A glutamate on one of the target's strands draws a cluster of positive side chains from the starting antibody. The target is a DUF6993 domain-containing protein from Microbacteriaceae, and the binder is an antibody Fv. Every structure and binding outcome here is a model's prediction, and none comes from an experiment.

Target: MVANGTAEQEKPFFDQVNGKLFASNGSANGRDIIDNLVASGFVKADMQVTPDKTSIGGNADSILFSVKIGDSCLLGQHGGAGYESSVQKALANGTCLIGKTRPIDW

Starting design: VH: EVQLVESGGGLVQPGGSLRLSCAASGFNILGFSIHWVRQAPGKGLEWVARIKVILNVPRYADSVKGRFTISADTSKNTAYLQMNSLRAEDTAVYYCSRMDNVEERGLDVWGQGTLVTVSS VL: DIQMTQSPSSLSASVGDRVTITCRASQDISNYLAWYQQKPGKAPKLLIYSASRLQSGVPSRFSGSRSGTDFTLTISSLQPEDFATYYCQQYGSFPLTFGQGTKVEIK

This is the structural model for those sequences.
């Protein structure tokens, strides 16, 4: 992990941390993803994650998650077609994800 | 009303270029992947490319890699397909469509299509 | 690439008949399979996603099922408006791939 690194500098480590989790637990939920990132040194207060359940109560096919670093976002998605990630500028409202996110309250 | 509208098709010579647009209304493309699917006259459907808009991550069919570029402009709520080095076999109706990022529900909304004809 | 082998290529049936169309994936795709209906001159329309989930607004006479890598679209009682070409598509692996289509003609 790069101390005080930019989102671009942290992306290789972000991908390594997530890749290891998903290789060992292909069914990792939002809490598993967030806890793994926290354990790896990312700042929990800067994170967002989408719910494990859809609005109708079934399991989501994909979970999106993010870590905000400065004006940029480390973005990840894990779902049926696997894991993908990128670095993007924060949205106009200062957040990383659009739509419904769940509170990270644990 | 959720809607996708393609534009930019036309007649072009082999080796030429066209840029297709896929304008979205009634939803924010950041929540979706945007896909291009083509259909040659009298033939079946062929997936061409998609972009996961929020991640800005594209994927391409082998038949178009290196020649086509998919992109999105979130400020215009619009995706694009830049088609270069066009060949006769690229002649098709080009549809854009979407897939939800979270509830991967197949391609649930389609535009009307735009015709691309590549002919001498 | 995952090949989607769809059968039959075409069929003729009468209004009221039960129609079954099959699609086989060359590799495991889990339940990431969709069925589309396309009428001449029109865009495809999603009928079934996740192998068996009915899209909103689609009549309940349409259903989908999965057995391993074999997938089935069933129309329980064919209606005149069901004359169309039907495509399966996998979305569990890149590149996304379609079956070659099944043309349903009404006798």
């Amino acid at each position: 992990m790069v101390a005080n690194g930019t989102a671009e500098q942290e992306k290789p480590f972000f991908d390594q941390v997530n890749g290891k989790l998903f290789a060992s637990n292909g069914s990792a939920n939002g809490r598993d993803i967030i806890d793994n990132l926290v354990a790896s040194g990312f700042v929990k207060a800067d994170m967002q994650v989408t719910p494990d359940k859809t609005s109708i109560g079934g399991n989501a096919d994909s979970i999106l998650f993010s870590v905000k670093i400065g004006d940029s976002c480390l973005l990840g998605q894990h779902g049926g077609a696997g894991y993908e990630s990128s670095v993007q500028k924060a949205l106009a409202n200062g957040t990383c994800l659009i739509g419904k996110t769940r509170p990270i309250d644990w | 009303e959720v809607q996708l509208v393609e534009s930019g098709g036309g007649l072009v010579q082999p080796g030429g270029s066209l840029r297709l647009s896929c304008a979205a209304s009634g939803f924010n493309i950041l929540g979706f992947s945007i896909h291009w699917v083509r259909q040659a006259p009298g033939k079946g459907l062929e997936w061409v490319a998609r972009i996961k808009v929020i991640l800005n991550v594209p994927r391409y069919a082998d038949s178009v890699k290196g020649r086509f570029t998919i992109s999105a402009d979130t400020s215009k709520n619009t995706a694009y397909l830049q088609m270069n080095s066009l060949r006769a076999e690229d002649t098709a109706v080009y549809y854009c469509s979407r897939m939800d990022n979270v509830e991967e529900r197949g391609l649930d909304v389609w535009g009307q299509g735009t015709l691309v004809t590549v002919s001498s | 690439d995952i090949q989607m082998t769809q059968s039959p290529s075409s069929l003729s049936a009468s209004v009221g008949d039960r129609v079954t169309i099959t699609c086989r994936a060359s590799q495991d795709i889990s339940n990431y399979l969709a069925w589309y209906q396309q009428k001449p001159g029109k865009a495809p329309k999603l009928l079934i996603y996740s192998a068996s989930r009915l899209q909103s607004g689609v009549p309940s006479r349409f259903s989908g099922s999965r057995s391993g890598t074999d997938f089935t679209l069933t129309i329980s009682s064919l209606q005149p408006e069901d004359f169309a070409t039907y495509y399966c598509q996998q979305y569990g692996s890149f590149p996304l791939t379609f079956g070659q289509g099944t043309k349903v003609e009404i006798k």

Numbering runs sequentially along each chain, following no antibody scheme, and residues without a heavy-chain or light-chain label are the target's. The glutamate, Glu84, faces CDR-H2, as do Leu75 and Gln77. CDR-H3 lies along Asp61 and Ser62, while CDR-H1 covers Ile98.

Trial 1 combines heavy-chain L55S and R59K. The leucine rests against Leu75 and Glu84, with backbone hydrogen bonds to Ser86 and Gln88, and the arginine forms a salt bridge with Glu84. Predicted affinity is far lower, and no reliable complex emerges. Lysine keeps the charge, so lost leucine packing is the likelier cause, though neither swap is isolated.

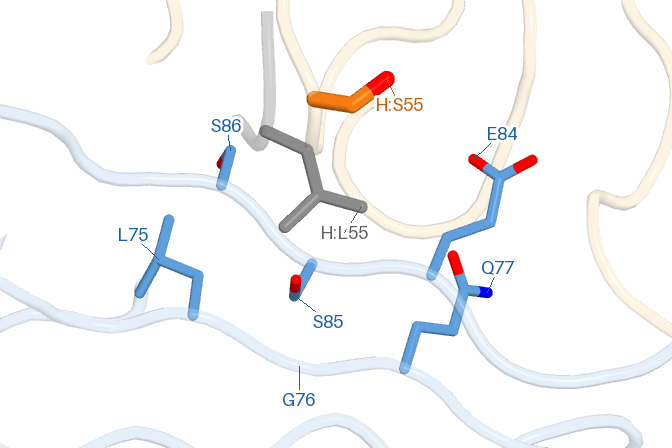
Heavy-chain L55S near Leu75, Glu84 and Ser86, with the old side chain gray, the new one orange and target residues blue. Throughout, dashed lines are the polar contacts of just the one model drawn; a bond that most other predictions lack is treated as absent in the text.

Trial 2 makes heavy-chain L30G and L55E, replacing leucines that touch Ile98 and Leu75, respectively. The variant is predicted to bind far worse, and its placement is uncertain. Both swaps remove nonpolar surface, and the new glutamate may also repel Glu84.

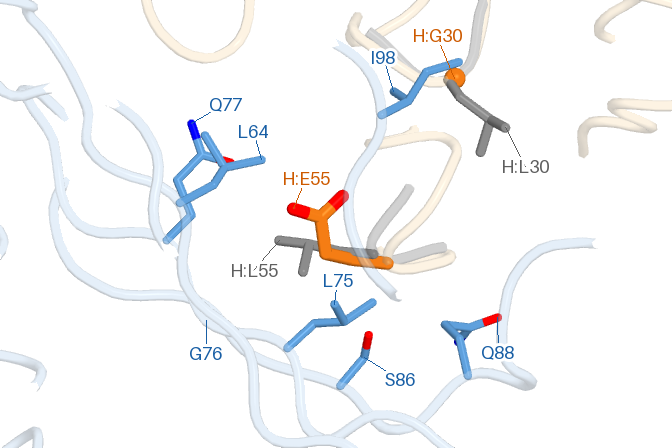
Heavy-chain L55E and L30G, laid onto the earlier design's pose, with Leu75, Gln77 and Ile98.

In trial 3, heavy-chain K52L replaces a lysine that pairs with Glu84 and both touches and hydrogen-bonds to Gln77. The predicted effect is strongly positive, making this the incumbent. Leucine keeps only the packing against Gln77. With heavy-chain Arg50 and Arg59 already engaging Glu84, the lysine may have cost more to strip of water than its bonds repaid.

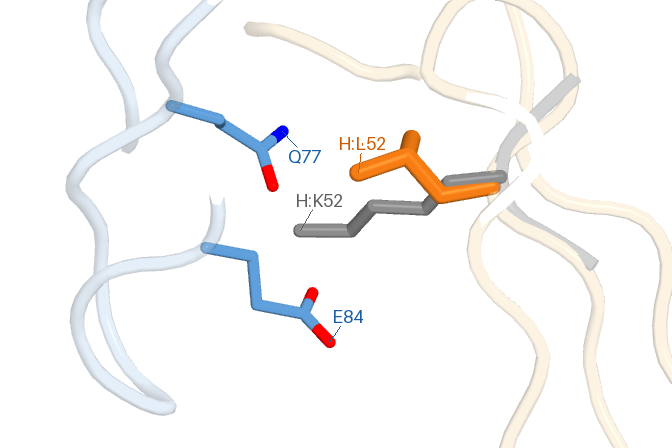
Heavy-chain K52L beside Gln77 and Glu84.

Trial 4 pairs heavy-chain L55T with light-chain G92L. The leucine lies across Leu75 and Glu84 through Ser86, while the glycine grazes Gly80 and Ala81. Predicted affinity is much lower than the incumbent's, with no dependable pose. Threonine may be too short, or the added leucine may crowd the target's loop.

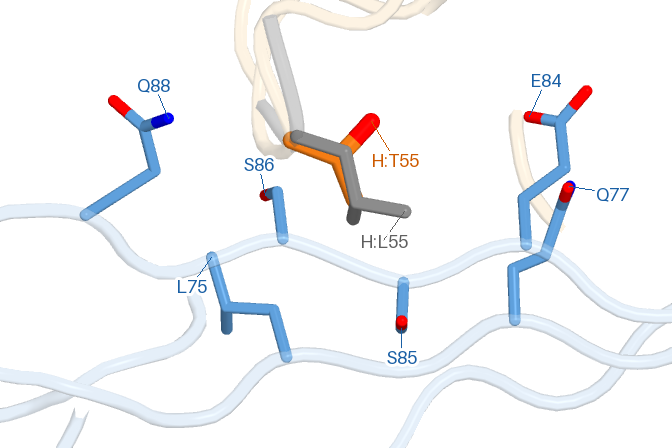
Heavy-chain L55T among Leu75, Glu84, Ser85 and Ser86.

Trial 5, heavy-chain V102H, changes a valine that touches Thr50 and makes backbone-to-backbone hydrogen bonds with Asp61 and Ser62. This design is predicted to bind worse. Histidine keeps Thr50 and bonds to the backbone of Pro51, but the original pairing disappears, suggesting that the larger ring displaces the loop.

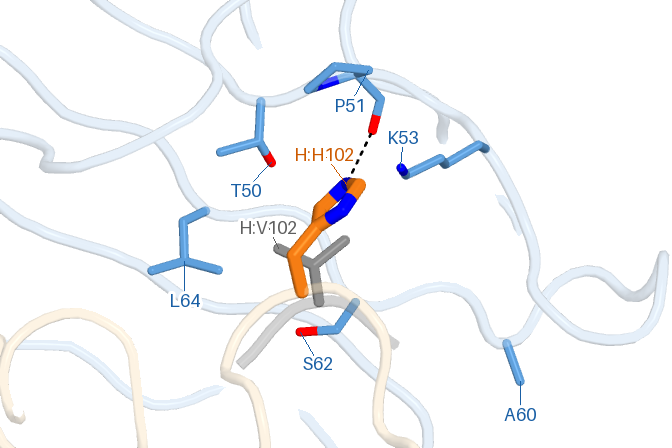
Heavy-chain V102H near Thr50, Pro51 and Ser62.

Trial 6 tries heavy-chain V57I, where valine only brushes Glu84, Ser85 and Ser86. Predicted affinity is essentially unchanged, so the incumbent stays. Isoleucine sits more fully against that stretch, but covering these polar residues apparently earns little.

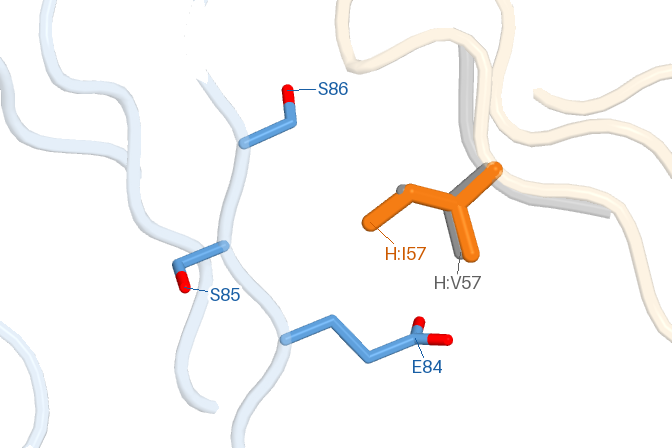
Heavy-chain V57I alongside Glu84, Ser85 and Ser86.

Trial 7 joins heavy-chain L52M, at the Gln77 contact, with light-chain F94L, at the Ala81 contact. The predicted effect is strongly negative. Methionine retains Gln77 and reaches Leu64, whereas light-chain Leu94 has no lasting hold on the target. Losing the aromatic ring is a plausible cause, although methionine's flexibility could contribute.

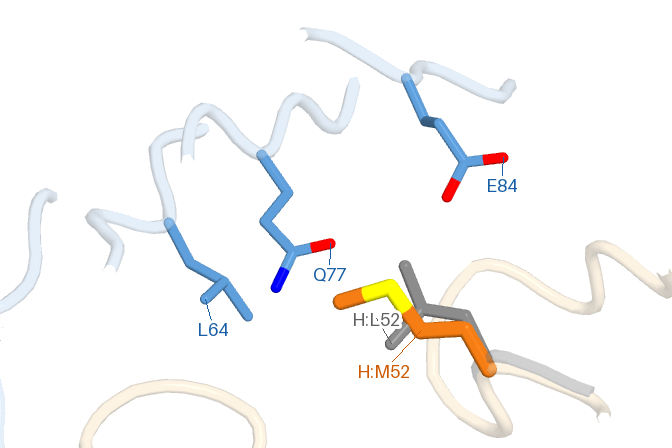
Heavy-chain L52M with Leu64, Gln77 and Glu84.

Trial 8 introduces heavy-chain G31M and N56L at positions that skim Ile98 and Gln88, respectively. Predicted affinity is lower. Methionine settles onto Ile98 and Gly99, and leucine onto Gln88, while heavy-chain Asn28 loses Ile98. These contacts do not clearly explain the decline.

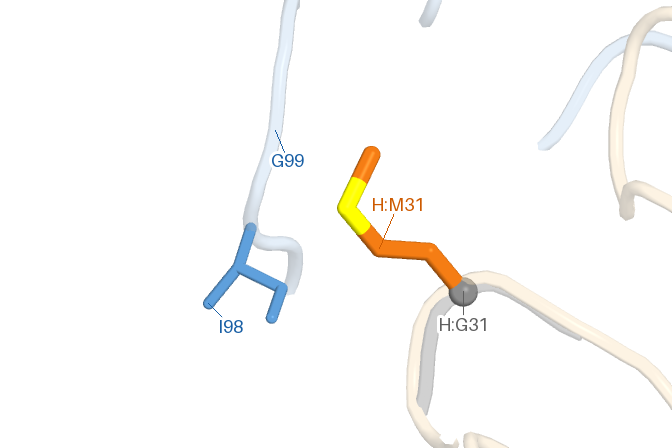
Heavy-chain G31M beside Ile98 and Gly99.

In trial 9, heavy-chain L30F and V102S alter the leucine on Ile98 and the valine on Thr50. The pair is predicted to bind much worse, and the antibody cannot be placed with confidence. The ring may fit poorly, or serine may leave CDR-H3 less well supported.

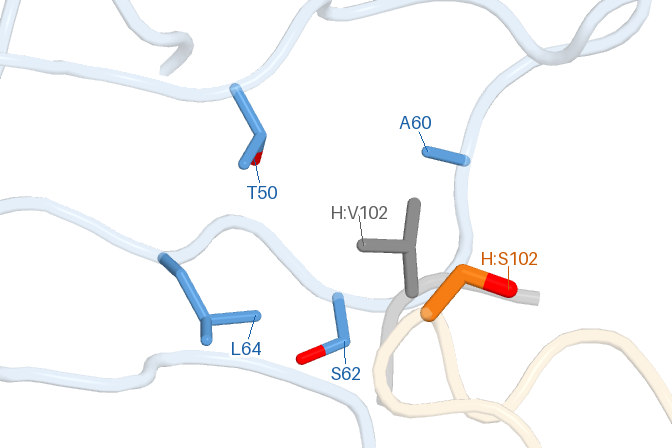
Heavy-chain V102S near Thr50, Ser62 and Leu64.

Trial 10 makes heavy-chain N28M and L55N, changing an asparagine against Ile98 and the leucine against Leu75. Predicted affinity is far lower, with no trustworthy arrangement to inspect. A polar replacement for heavy-chain Leu55 is again the suspect.

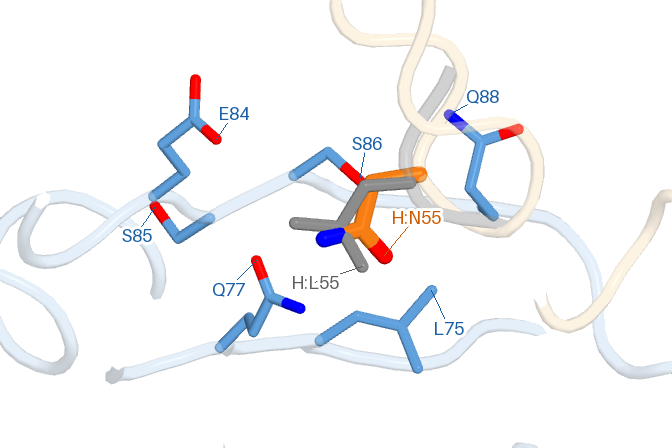
Heavy-chain L55N, laid onto the earlier design's pose, near Leu75, Glu84 and Ser86.

Trial 11 couples heavy-chain L55I, at the same strand contact, with heavy-chain R105Y, where arginine has no stable target partner. The predicted effect is large and negative. Isoleucine preserves the backbone bonds and most packing, except against Ser86, and tyrosine finds no partner either. Leucine's exact shape may matter, or the arginine may act indirectly, but the contact changes look too small to explain the drop.

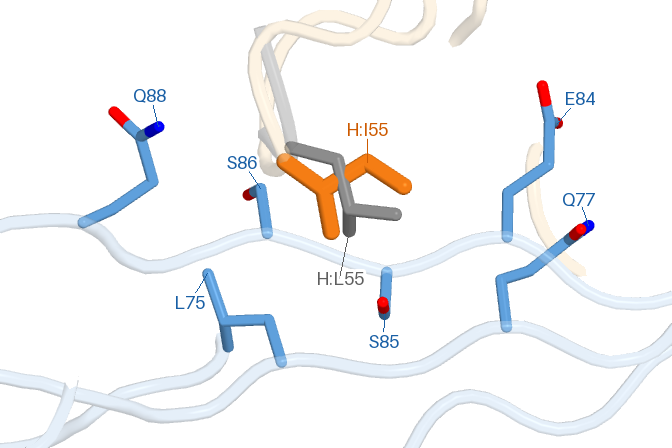
Heavy-chain L55I among Leu75, Glu84, Ser85 and Ser86.

Trial 12 brings heavy-chain G31L and E104Y. The glycine scarcely reaches Ile98, while the glutamate lies against Asp61 and Ser62 and hydrogen-bonds to both and to Gly80. The variant is predicted to bind better and becomes the incumbent. Leucine now covers Ile98. Tyrosine keeps the packing and the backbone bond to Asp61 but drops the other bonds, and light-chain Tyr32 gains a hydrogen bond to Asp61. Either added nonpolar contact or removal of a negative charge beside Asp61 could be responsible.

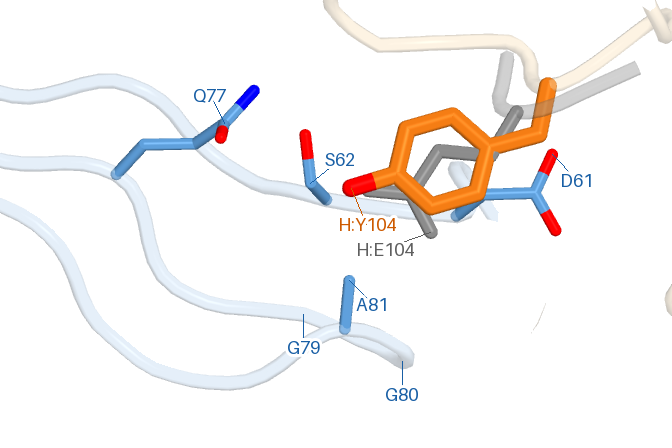
Heavy-chain E104Y near Asp61, Ser62 and Gly80.

Trial 13 combines heavy-chain D100E and light-chain P95D, neither at a position that steadily touches the target. Predicted affinity is higher, and both swaps carry forward. The new residues also stay off the target, but heavy-chain Val57 gains contact with Glu84, heavy-chain Val102 with Leu64 and light-chain Phe94 with Gln77. Heavy-chain Asn101 loses its backbone bonds to Ser62 and Gln77. The benefit may come from loops resettling.

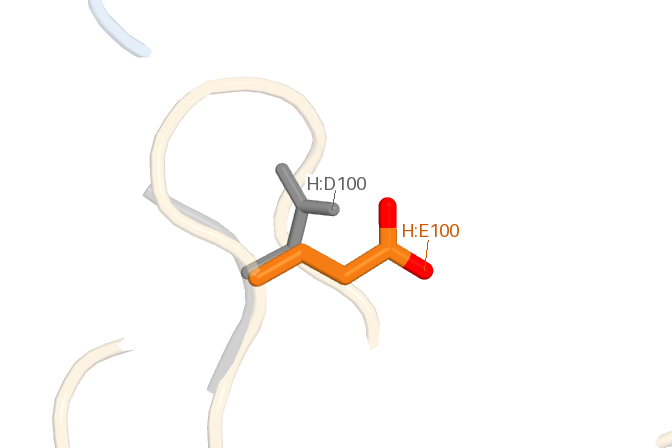
Heavy-chain D100E, with no target residue near enough to draw.

Trial 14 makes heavy-chain V57I and V102G. The first valine touches Glu84, and the second Thr50, Ser62 and Leu64. The predicted effect is neutral, leaving the incumbent in place. Isoleucine extends to Ser85 and Ser86, while glycine gives up the packing but retains the backbone pairing. That pairing may matter more than the side chain, unless the swaps offset each other.

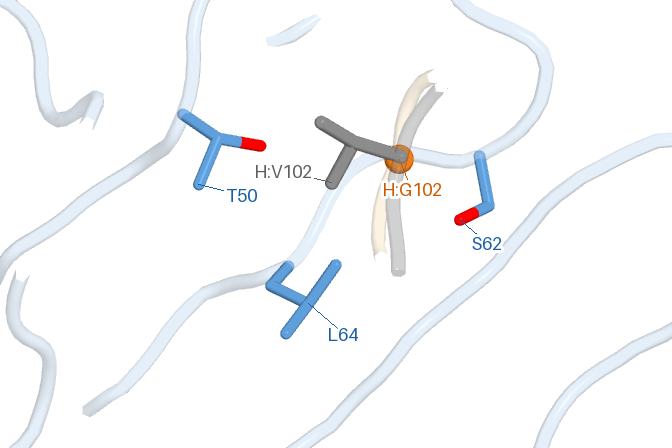
Heavy-chain V102G with Thr50, Ser62 and Leu64.

Trial 15 pairs heavy-chain L55H with light-chain F94M. The leucine contacts Leu75, Gln77, Glu84 and Ser85, and the phenylalanine now spans Gln77 and Ala81 through Glu84. The result is predicted to bind far worse and has no convincing pose, probably because two broad packing surfaces are disturbed together.

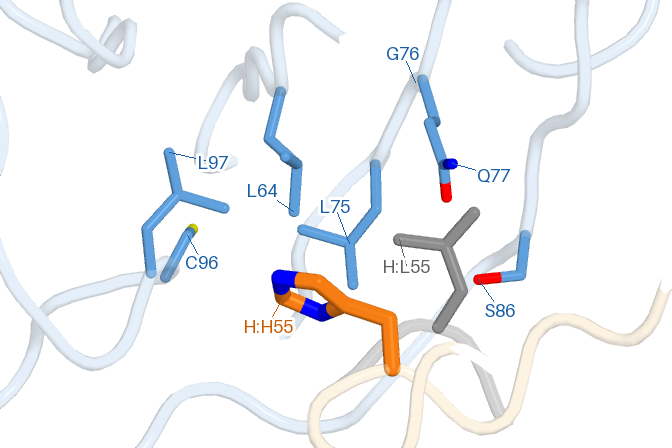
Heavy-chain L55H near Leu75, Gln77 and Ser86.

In trial 16, heavy-chain L30M changes the leucine on Leu91 and Ile98, and light-chain F94E replaces the same broadly packed ring. Predicted affinity is lower. Methionine keeps both partners, but glutamate loses the ring's contacts and sits close to Glu84. Lost packing and charge repulsion are the likely costs.

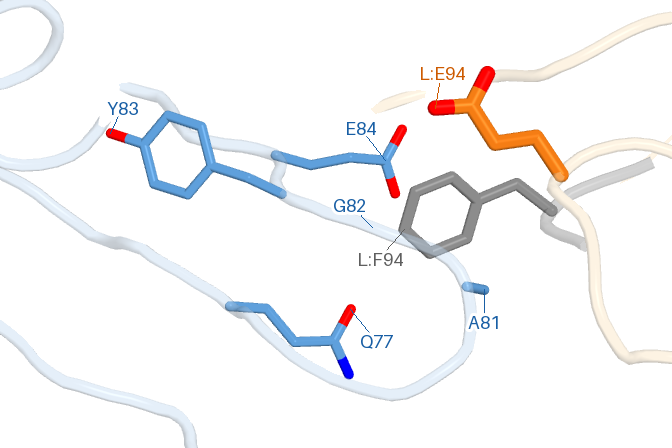
Light-chain F94E beside Gln77, Ala81 and Glu84.

Trial 17, heavy-chain L52F, enlarges the side chain resting on Gln77. Predicted affinity is about the same, and the incumbent stands. The ring adds Leu64, but heavy-chain Val102 loses it, so contacts seem to be traded with little net gain.

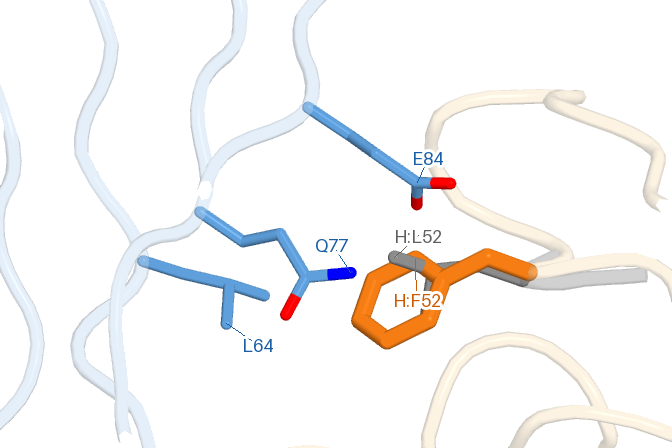
Heavy-chain L52F with Leu64, Gln77 and Glu84.

The best design is that of trial 13, carrying heavy-chain G31L, K52L, D100E and E104Y with light-chain P95D. Its modelled interface is confident, and it is predicted to bind far better than the start.

Final design: VH: EVQLVESGGGLVQPGGSLRLSCAASGFNILLFSIHWVRQAPGKGLEWVARILVILNVPRYADSVKGRFTISADTSKNTAYLQMNSLRAEDTAVYYCSRMENVEYRGLDVWGQGTLVTVSS VL: DIQMTQSPSSLSASVGDRVTITCRASQDISNYLAWYQQKPGKAPKLLIYSASRLQSGVPSRFSGSRSGTDFTLTISSLQPEDFATYYCQQYGSFDLTFGQGTKVEIK

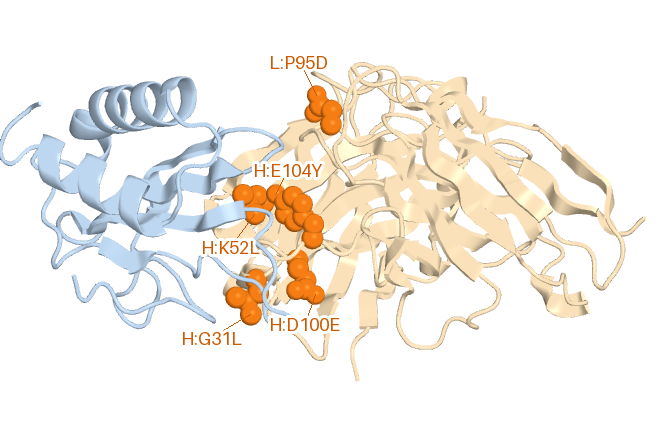
The whole final complex, with the target pale blue, the binder pale orange and side chains that differ from the start as orange spheres.

The predictions favor nonpolar packing across the target's strands. Heavy-chain position 52 prefers leucine or phenylalanine to lysine against Gln77, the clearest isolated finding. Heavy-chain Leu55 over Leu75 and light-chain Phe94 near Ala81 look worth keeping, since every replacement fares worse, though always alongside another swap. The favored design also holds Glu84 with heavy-chain Arg50 and Arg59, covers Ile98 with heavy-chain Leu30 and Leu31, and sets uncharged heavy-chain Tyr104 beside Asp61. Heavy-chain position 102 appears to need a residue that preserves backbone pairing with Asp61 and Ser62, as valine and glycine do. The predictions argue against histidine there, polar residues at heavy-chain position 55, acidic side chains facing Glu84, and bulk added at the rim merely to make more contact.